# Substitutions in a minibinder against ribosomal RNA large subunit methyltransferase H

The starting design was a 92-residue minibinder directed at bacterial ribosomal RNA large subunit methyltransferase H.

Target sequence: MTVISLLIRIIAVGKIKDFYLQHKIKEFADRINHDFRLEVIEIKDSSPQSEGLKILDILRKDQGYVFALSEEGKEYDSVSFAQRLANISGRINFIIGGPDGLSEEVKSASSELLSLSRMTFTHEIARLLLLEQLYRAAMILNNRKYHRK

Starting design: GIKGNLKKLKKVLKKLKKEIKKLRNLPDKTEAQIRLANARKSLKMQQKLYKKALKTGDKVAAVALAIAVEIVLDRARRVLATVKAQVAAENQ

Backbone model:
């Protein structure tokens, strides 16, 4: 039986300072890693411009497909999100900015902009929400394939 | 430089517009059409940002944009290469 496994990289600005959020994020990351290969790179919080240069340098070296999280991005439901991810070959990157957002240069270099909701969330909550959706995508892709008749 | 990169962007945008029109006439190239349209949108945005950086003398933005353009150009070139190879294989 073949498991659908995606190569996921999250590039996120800032540390998660809230202990409860740290714990929940680690739980989701561990669950995701059962099916997917998840790498997390944290960028030190500074300015969107300085953060942007670091993000762009990472992407230049090993690009893959790039979702930049932003309020104006495309929204998916859970099934369509899972299906979109399954159709992308190679590394899939998710870029989460800090409190002041992502630079326009980073947004312009992304493959698409992704919105988790039109409502505004802190960068810490956005990271948790993304991880929950990635876990749900893993369940959708593998449960549907595993249980098809 | 900035002016050289603006000239390069104009040329690539013309080429992408032409290549996207060609894909409309081919069946089963919907993903390639989406990716090239997104790359063209990104390059248009980068062109605007380069013009702004030139007017304001913002050298940090120019450095970031040089990297961002390189990323999007490479992405677009790879999609075009894949489509050309697929078309060539289908014609044999």
């Amino acid at each position: 039986m073949t498991v659908i496994s995606l190569l996921i990289r999250i590039i996120a600005v800032g540390k998660i300072k809230d202990f409860y959020l740290q714990h929940k994020i680690k739980e989701f990351a561990d669950r995701i890693n059962h099916d997917f290969r998840l790498e997390v790179i944290e960028i030190k919080d500074s300015s969107p411009q300085s953060e942007g240069l670091k993000i762009l340098d990472i992407l230049r070296k090993d690009q893959g497909y790039v979702f930049a999280l932003s309020e104006e991005g495309k929204e998916y439901d859970s099934v369509s999100f899972a299906q979109r991810l399954a159709n992308i070959s190679g590394r899939i990157n998710f870029i989460i900015g800090g409190p002041d957002g992502l630079s326009e240069e980073v947004k312009s270099a992304s493959s698409e902009l992704l919105s988790l909701s039109r409502m505004t969330f802190t960068h810490e909550i956005a990271r948790l929400l993304l991880l929950e959706q990635l876990y749900r995508a893993a369940m959708i892709l593998n449960n549907r394939k595993y249980h098809r008749k | 430089g900035i002016k050289g990169n603006l000239k390069k962007l104009k040329k690539v945008l013309k080429k992408l517009k032409k290549e996207i029109k060609k894909l409309r006439n081919l069946p089963d190239k919907t993903e390639a059409q989406i990716r090239l349209a997104n790359a063209r949108k990104s390059l248009k945005m980068q062109q605007k940002l380069y013009k702004k950086a030139l007017k304001t003398g913002d050298k940090v933005a120019a450095v970031a944009l040089a990297i961002a353009v390189e990323i999007v150009l490479d992405r677009a070139r790879r999609v075009l290469a894949t489509v050309k190879a697929q078309v060539a294989a289908e014609n044999q």

The binder lay against the target through its second and third helices. Helix 2 ran from target Arg84 and Tyr65 to the stretch between Glu104 and Ser111. Helix 3 covered target Leu56, Leu59, Arg60, Gln63, Glu105 and Ala109, and reached Ser111.

All structures and binding outcomes here are computational predictions, not measurements. Each step altered the best design so far, called the template.

## 1. V63M and R75M

If tested, V63M with R75M should come out far behind the template. Binder Val63 had only grazed target Leu53, whereas Arg75 had hydrogen-bonded to target Ser111 and the backbone of Ala109 and Ser110. The variant could not be placed reliably. Methionine cannot donate those bonds, a plausible cause, although neither substitution was tried alone.

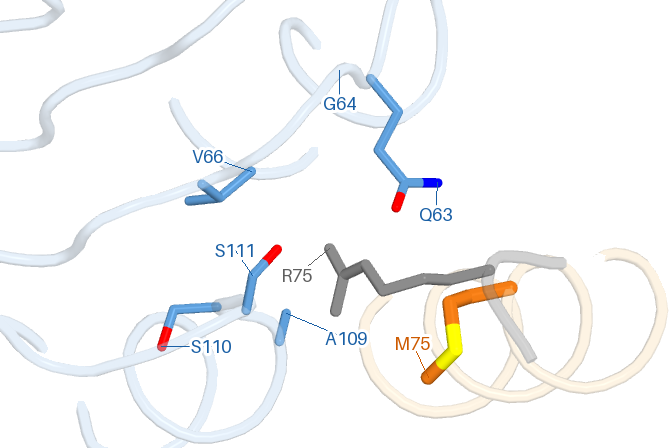
R75M overlaid on the earlier pose near target Ala109, Ser110 and Ser111, with the old side chain gray, the new one orange and target residues blue. Throughout, dashed lines are the polar contacts of just the one model drawn; only those that persist from model to model count as bonds in the text.

## 2. M45A, A68S and R75L

Versus the template, M45A, A68S and R75L together were predicted to bind far worse. No dependable binding mode emerged. Leucine again removed the hydrogen-bond donors at binder position 75, alanine shortened the side chain resting on target Ser108, and serine put a hydroxyl close to target Leu56 and Ala109. Any of these could have contributed.

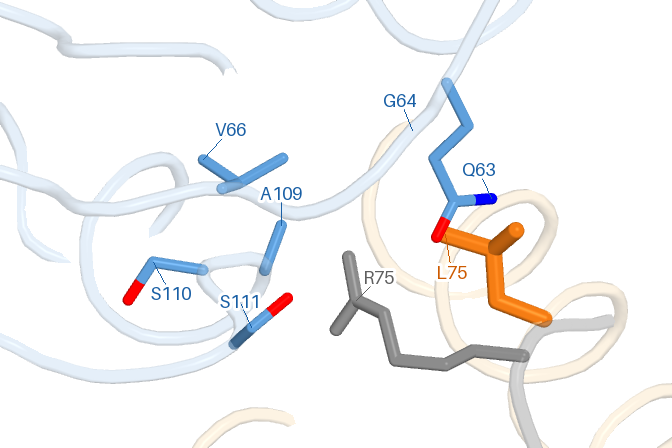
R75L overlaid on the earlier pose near target Gln63, Ala109, Ser110 and Ser111.

## 3. E31D, L49V and E70I

For E31D, L49V and E70I, predicted binding worsened sharply. Binder Glu31 and Glu70 had formed salt bridges with target Arg84 and Arg60, respectively, and Leu49 had leaned against target Glu104. The substitutions shortened positions 31 and 49 and removed the charge at 70, but the variant's position was too uncertain to show which mattered.

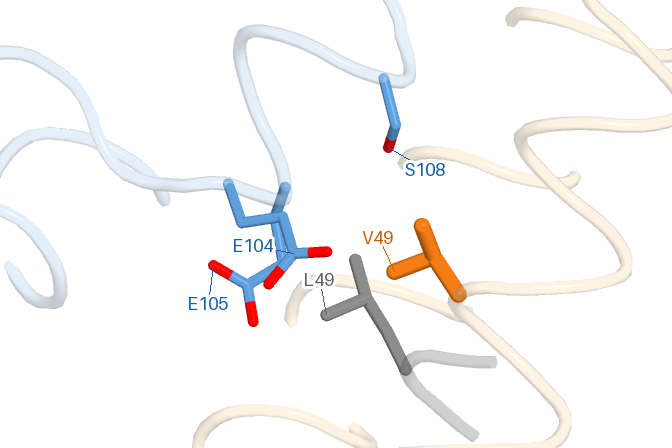
L49V beside target Glu104, Glu105 and Ser108.

## 4. L65M and A68G

With L65M and A68G, the binder was expected to hold the target far more loosely. Binder Leu65 had touched target Glu105, while Ala68 sat just within reach of target Leu56, Glu105, Ser108 and Ala109. The model found no convincing arrangement. Glycine may have destabilized helix 3, though the methionine could also have been responsible.

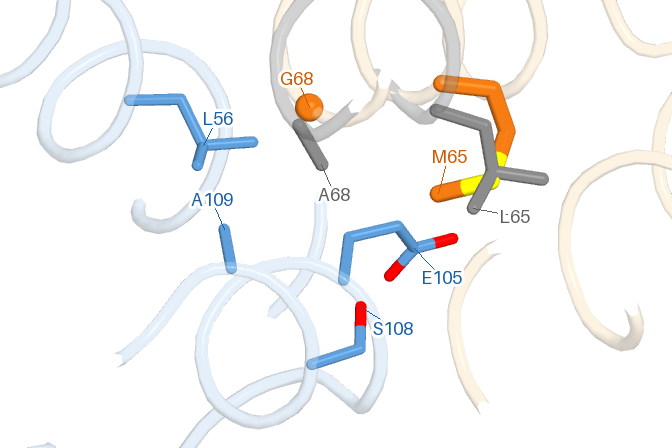
A68G and L65M near target Leu56, Glu105, Ser108 and Ala109.

## 5. N38F, M45I and A61M

The effect of N38F, M45I and A61M was to reduce predicted binding greatly. Phenylalanine could not replace the hydrogen bond from binder Asn38 to the backbone of target Ser111. Isoleucine introduced branching beside target Ser108, and methionine added bulk near target Glu105. With no trustworthy complex, these remained possible explanations only.

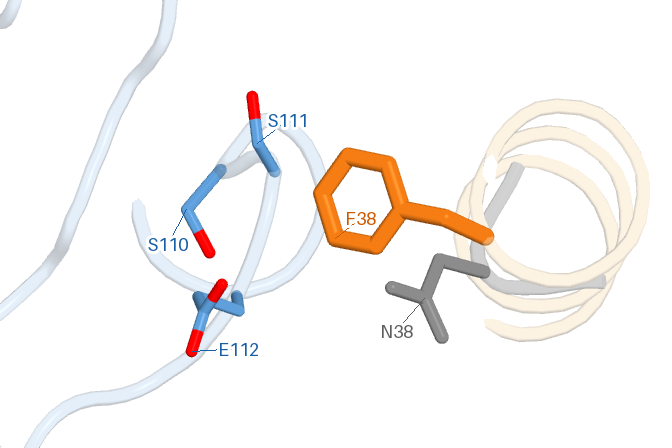
N38F overlaid on the earlier pose near target Ser110, Ser111 and Glu112.

## 6. I67K

If tested, I67K should come out ahead of the template. Binder Ile67 had rested on target Leu56 and Arg60. Lysine kept those contacts, reached target Leu53 and formed a salt bridge with target Asp57. Its hydrocarbon stem and charged tip appeared to suit this mixed surface despite the nearby positive charge of Arg60.

Elsewhere, binder Glu31 gained contact with target Asn87 and Met45 with target Lys107, while binder Ser42 and Gln46 lost hydrogen bonds to the target Ser108 backbone. I67K was carried forward.

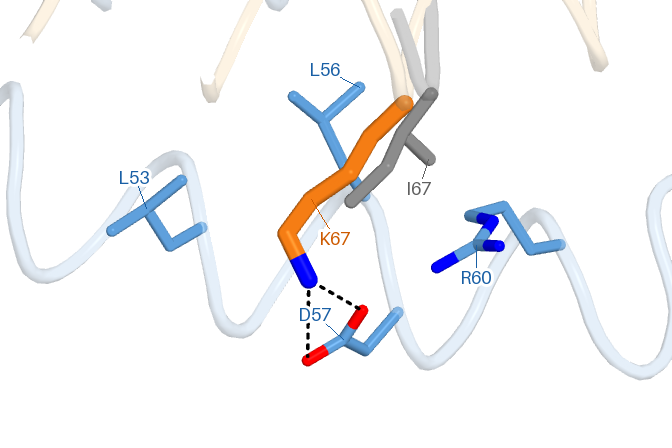
I67K among target Leu53, Leu56, Asp57 and Arg60.

## 7. E31Q, L65N and A68I

Versus the template, E31Q, L65N and A68I were predicted to bind far worse. The variant had no credible placement. Glutamine removed the charge paired with target Arg84, and asparagine replaced a nonpolar contact with target Glu105. Binder Ala68 already touched target Leu56, so isoleucine may have been too large there.

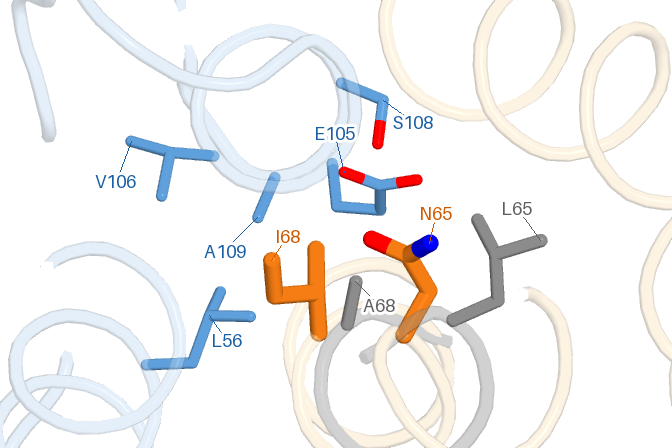
A68I and L65N overlaid on the earlier pose near target Leu56, Glu105 and Ala109.

## 8. A64H and R75S

For A64H with R75S, predicted binding worsened greatly, leaving the complex poorly defined. Histidine enlarged a small side chain lying against target Glu105. Serine was probably too short to reproduce the hydrogen bonds from binder Arg75 to target Gln63, Ala109, Ser110 and Ser111. The result resembled the earlier replacements of Arg75, but was again confounded by a second substitution.

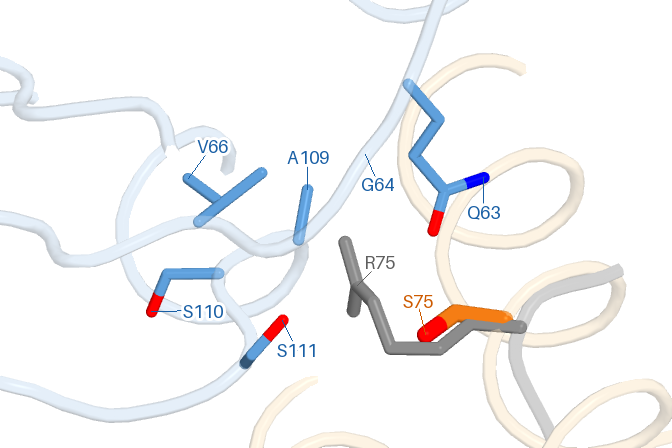
R75S overlaid on the earlier pose near target Gln63, Ala109, Ser110 and Ser111.

## 9. E31I, V60I and A61S

With E31I, V60I and A61S, the binder was expected to hold the target much more loosely, and it could not be docked with confidence. Binder Val60 had made no lasting contact, and Ala61 had only brushed target Glu105. Losing the salt bridge from binder Glu31 to target Arg84 was the most evident chemical cost, though not an isolated one.

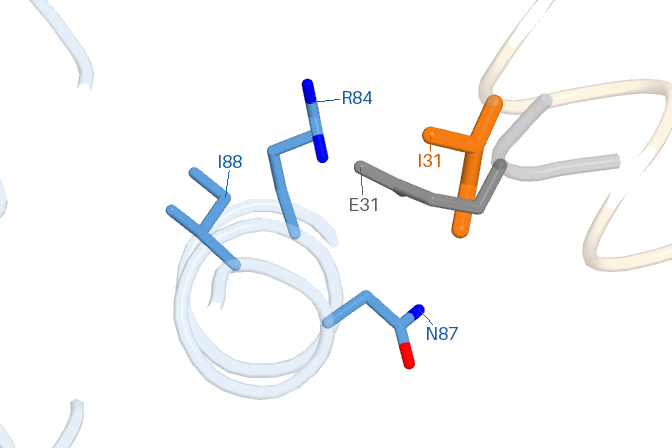
E31I overlaid on the earlier pose near target Arg84, Asn87 and Ile88.

## 10. L43A, V60K and V79L

The effect of L43A, V60K and V79L was to improve predicted binding. None of these binder positions touched the target consistently before or after, so the contacts did not explain the gain. A change in the binder's own packing or surface charge was possible. All three substitutions entered the template.

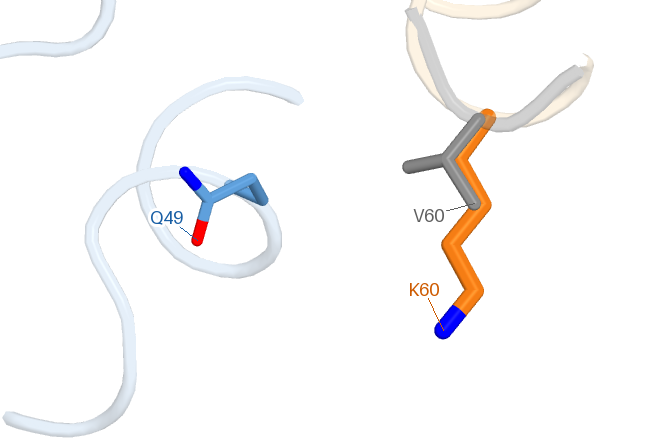
V60K shown with target Gln49.

## 11. Q46Y and I71V

If tested, Q46Y with I71V should fall far behind the template. Binder Gln46 had hydrogen-bonded to target Ser108, and Ile71 had nestled among target Leu56, Leu59, Arg60, Gln63 and Ala109. No reliable complex was obtained. Tyrosine may have crowded the serine, or the smaller valine may have left the nonpolar patch underfilled.

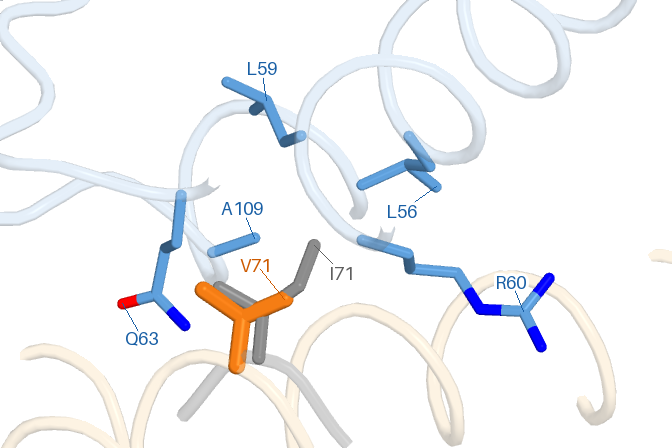
I71V overlaid on the earlier pose among target Leu56, Leu59, Arg60, Gln63 and Ala109.

## 12. T30Q and R35Q

Versus the template, T30Q with R35Q was predicted to bind better. Binder position 30 made no persistent contact in either form. Gln35 kept the contact that Arg35 had made with target Tyr65 but no longer placed a positive charge beside target Arg84. Relief of that repulsion was a likely contributor, although R35Q was not tried alone.

Binder Asn38 and Ser42 gained hydrogen bonds to the backbone of target Ser111 and Ser108, respectively. Binder Leu65 eased away from target Glu105, and Ala68 from target Leu56. Both substitutions were retained.

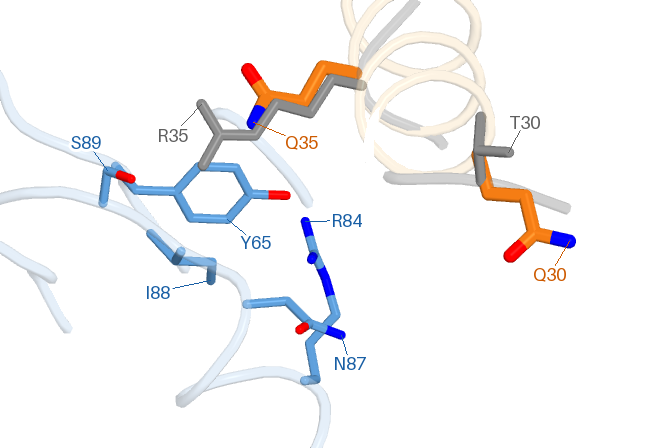
R35Q and T30Q near target Tyr65, Arg84 and Asn87.

## 13. M45R, K60E and K67I

For M45R, K60E and K67I, predicted binding held about level. Binder Arg45 formed a salt bridge with target Glu104 and still touched Ser108, but lost the methionine's contact with Lys107. Binder Lys60 had by now settled against target Leu53, whereas glutamate only skimmed target Gln49. Restoring Ile67 gave up contact with target Leu53 and the bridge to Asp57. Gains and losses may have cancelled, and the template was kept.

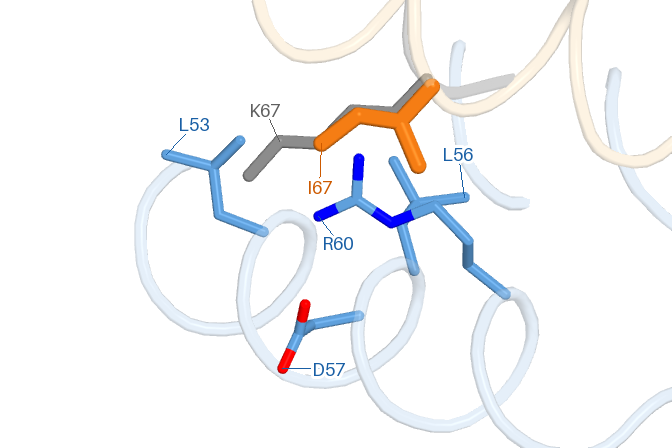
K67I among target Leu53, Leu56, Asp57 and Arg60.

## 14. E70R

With E70R, the binder was expected to hold the target about as tightly as the template did. Binder Arg70 lay against target Arg60, replacing a salt bridge with like charges. Binder Lys67 moved away from Arg60, Asp74 lost its hydrogen bond to target Gln63, and Ala68 gained contact with target Glu105. The bridge therefore seemed to contribute little overall. The substitution was not adopted.

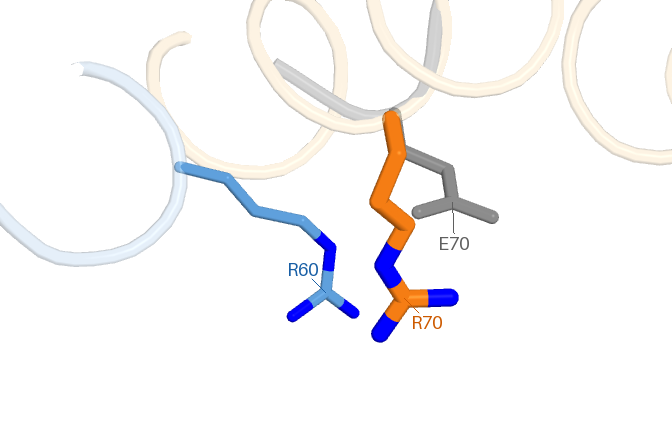
E70R beside target Arg60.

## 15. S42A, L49R and A64V

The effect of S42A, L49R and A64V was to reduce predicted binding greatly. Alanine removed the hydrogen bonds from binder Ser42 to the backbone of target Ser108 and Ser110. Binder Arg49 stayed against target Glu104 and bridged to Glu105, while Val64 touched target Leu53 as well as Glu105.

Binder Leu65 regained contact with target Glu105, but Ile71 lost target Ala109. The added contacts evidently did not compensate, and the bulkier valine may have displaced helix 3.

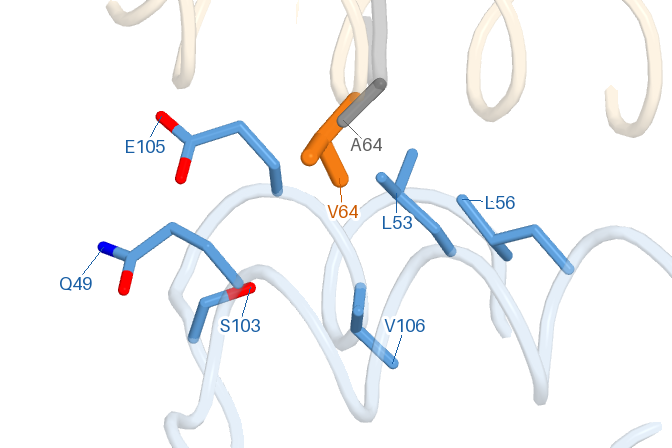
A64V near target Leu53, Leu56 and Glu105.

## 16. E31S and L49H

If tested, E31S with L49H should come out behind the template. Binder Ser31 lost the salt bridge to target Arg84 and made no lasting contact. His49 touched target Glu104 but, unlike leucine, not Glu105. Binder Met45 also withdrew from Glu104, although Ala68 reached Glu105. Weakening at either end of the helix 2 contact surface could explain the decline.

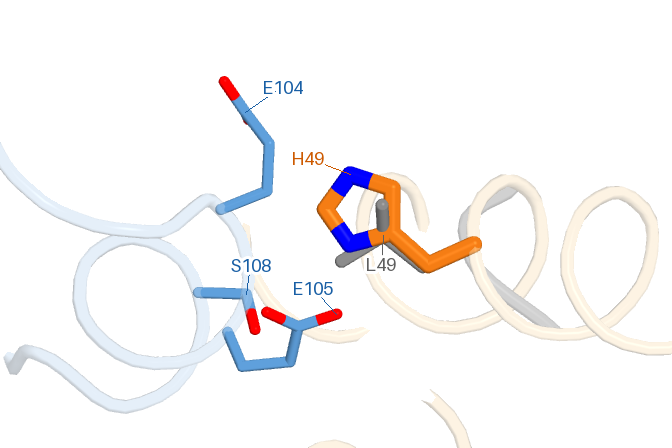
L49H beside target Glu104, Glu105 and Ser108.

## 17. L65F and D74Y

Versus the template, L65F with D74Y was predicted to bind worse. Binder Phe65 made fuller contact with target Glu105 than leucine had. Tyr74 still lay against target Gln63 but lacked the aspartate's hydrogen bond.

Binder Glu31 reached target Asn87, while Met45, Leu49 and Lys67 lost contacts with target Glu104, Glu105 and Leu53, respectively. The aromatic rings may have disturbed the fit of both helices.

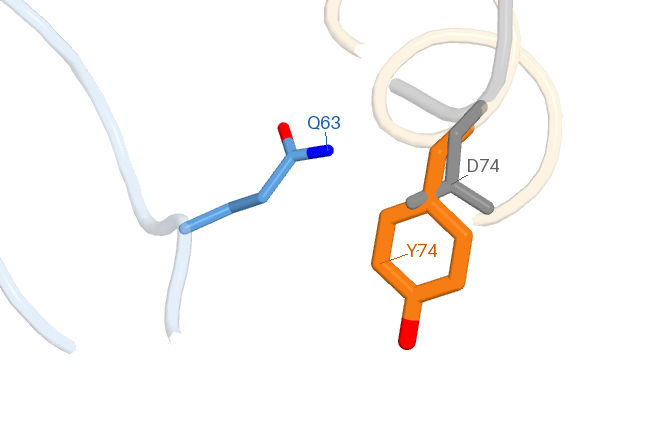
D74Y beside target Gln63.

## 18. E70M

For E70M, predicted binding held about level. Binder Met70 gave up the salt bridge to target Arg60 and made no stable contact. As with E70R, binder Asp74 lost its hydrogen bond to target Gln63, Lys67 no longer held its charge near Arg60, and Ala68 touched target Glu105. Both the bridge and that hydrogen bond appeared dispensable, and the template was unchanged.

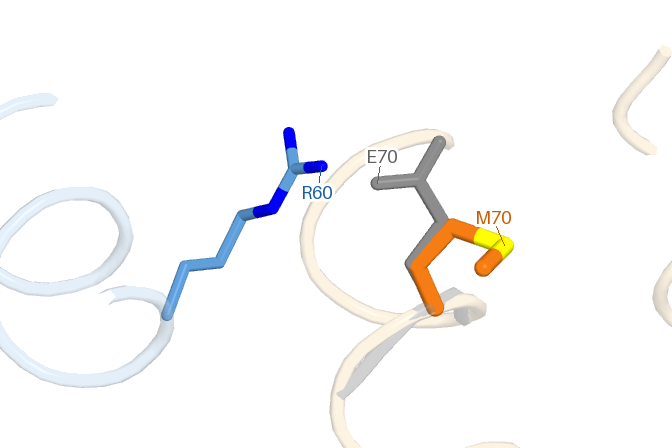
E70M beside target Arg60.

## The final design and what the target favors

The best design came from step 12 and carried T30Q, R35Q, L43A, V60K, I67K and V79L. It was predicted to bind far better than the starting design, with a confidently modelled interface.

Final design: GIKGNLKKLKKVLKKLKKEIKKLRNLPDKQEAQIQLANARKSAKMQQKLYKKALKTGDKKAAVALAKAVEIVLDRARRLLATVKAQVAAENQ

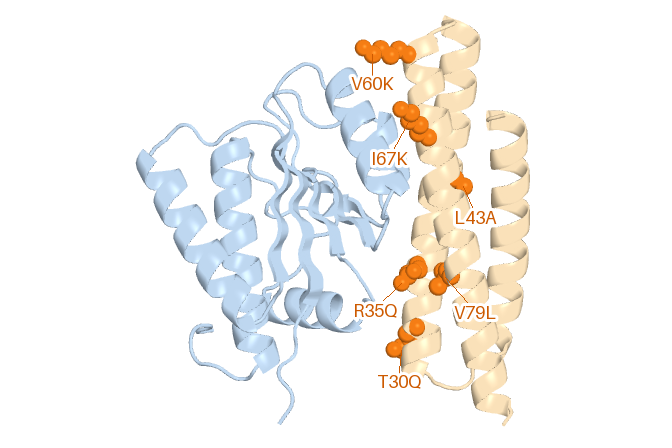
The whole final complex, with the target pale blue, the binder pale orange and side chains that differ from the start as orange spheres.

The predictions favored a nonpolar center flanked by hydrogen bonds. Binder Ile71 and Val72 covered the patch formed by target Leu56 and Ala109, while binder Asn38, Ser42, Gln46 and Arg75 bonded to target Ser108 through Ser111, largely through its backbone. Every variant that replaced one of these polar residues or Ile71 fared far worse, although always with other substitutions present.

Around that center, the predictions favored lysine at binder position 67, beside target Asp57, the only gain traced to a single substitution. They also supported an acid at 31 and neutral glutamine at 35, both near target Arg84, and leucine at 49 against target Glu104 and Glu105. Position 45 accommodated methionine or, in one combination, arginine, and position 70 tolerated acidic, basic and nonpolar side chains.

The changes to avoid, on this mostly combined evidence, were replacing the alanines at binder positions 64 and 68, introducing aromatic bulk along the interface, and giving up hydrogen bonds to the target's Ser108 to Ser111 stretch.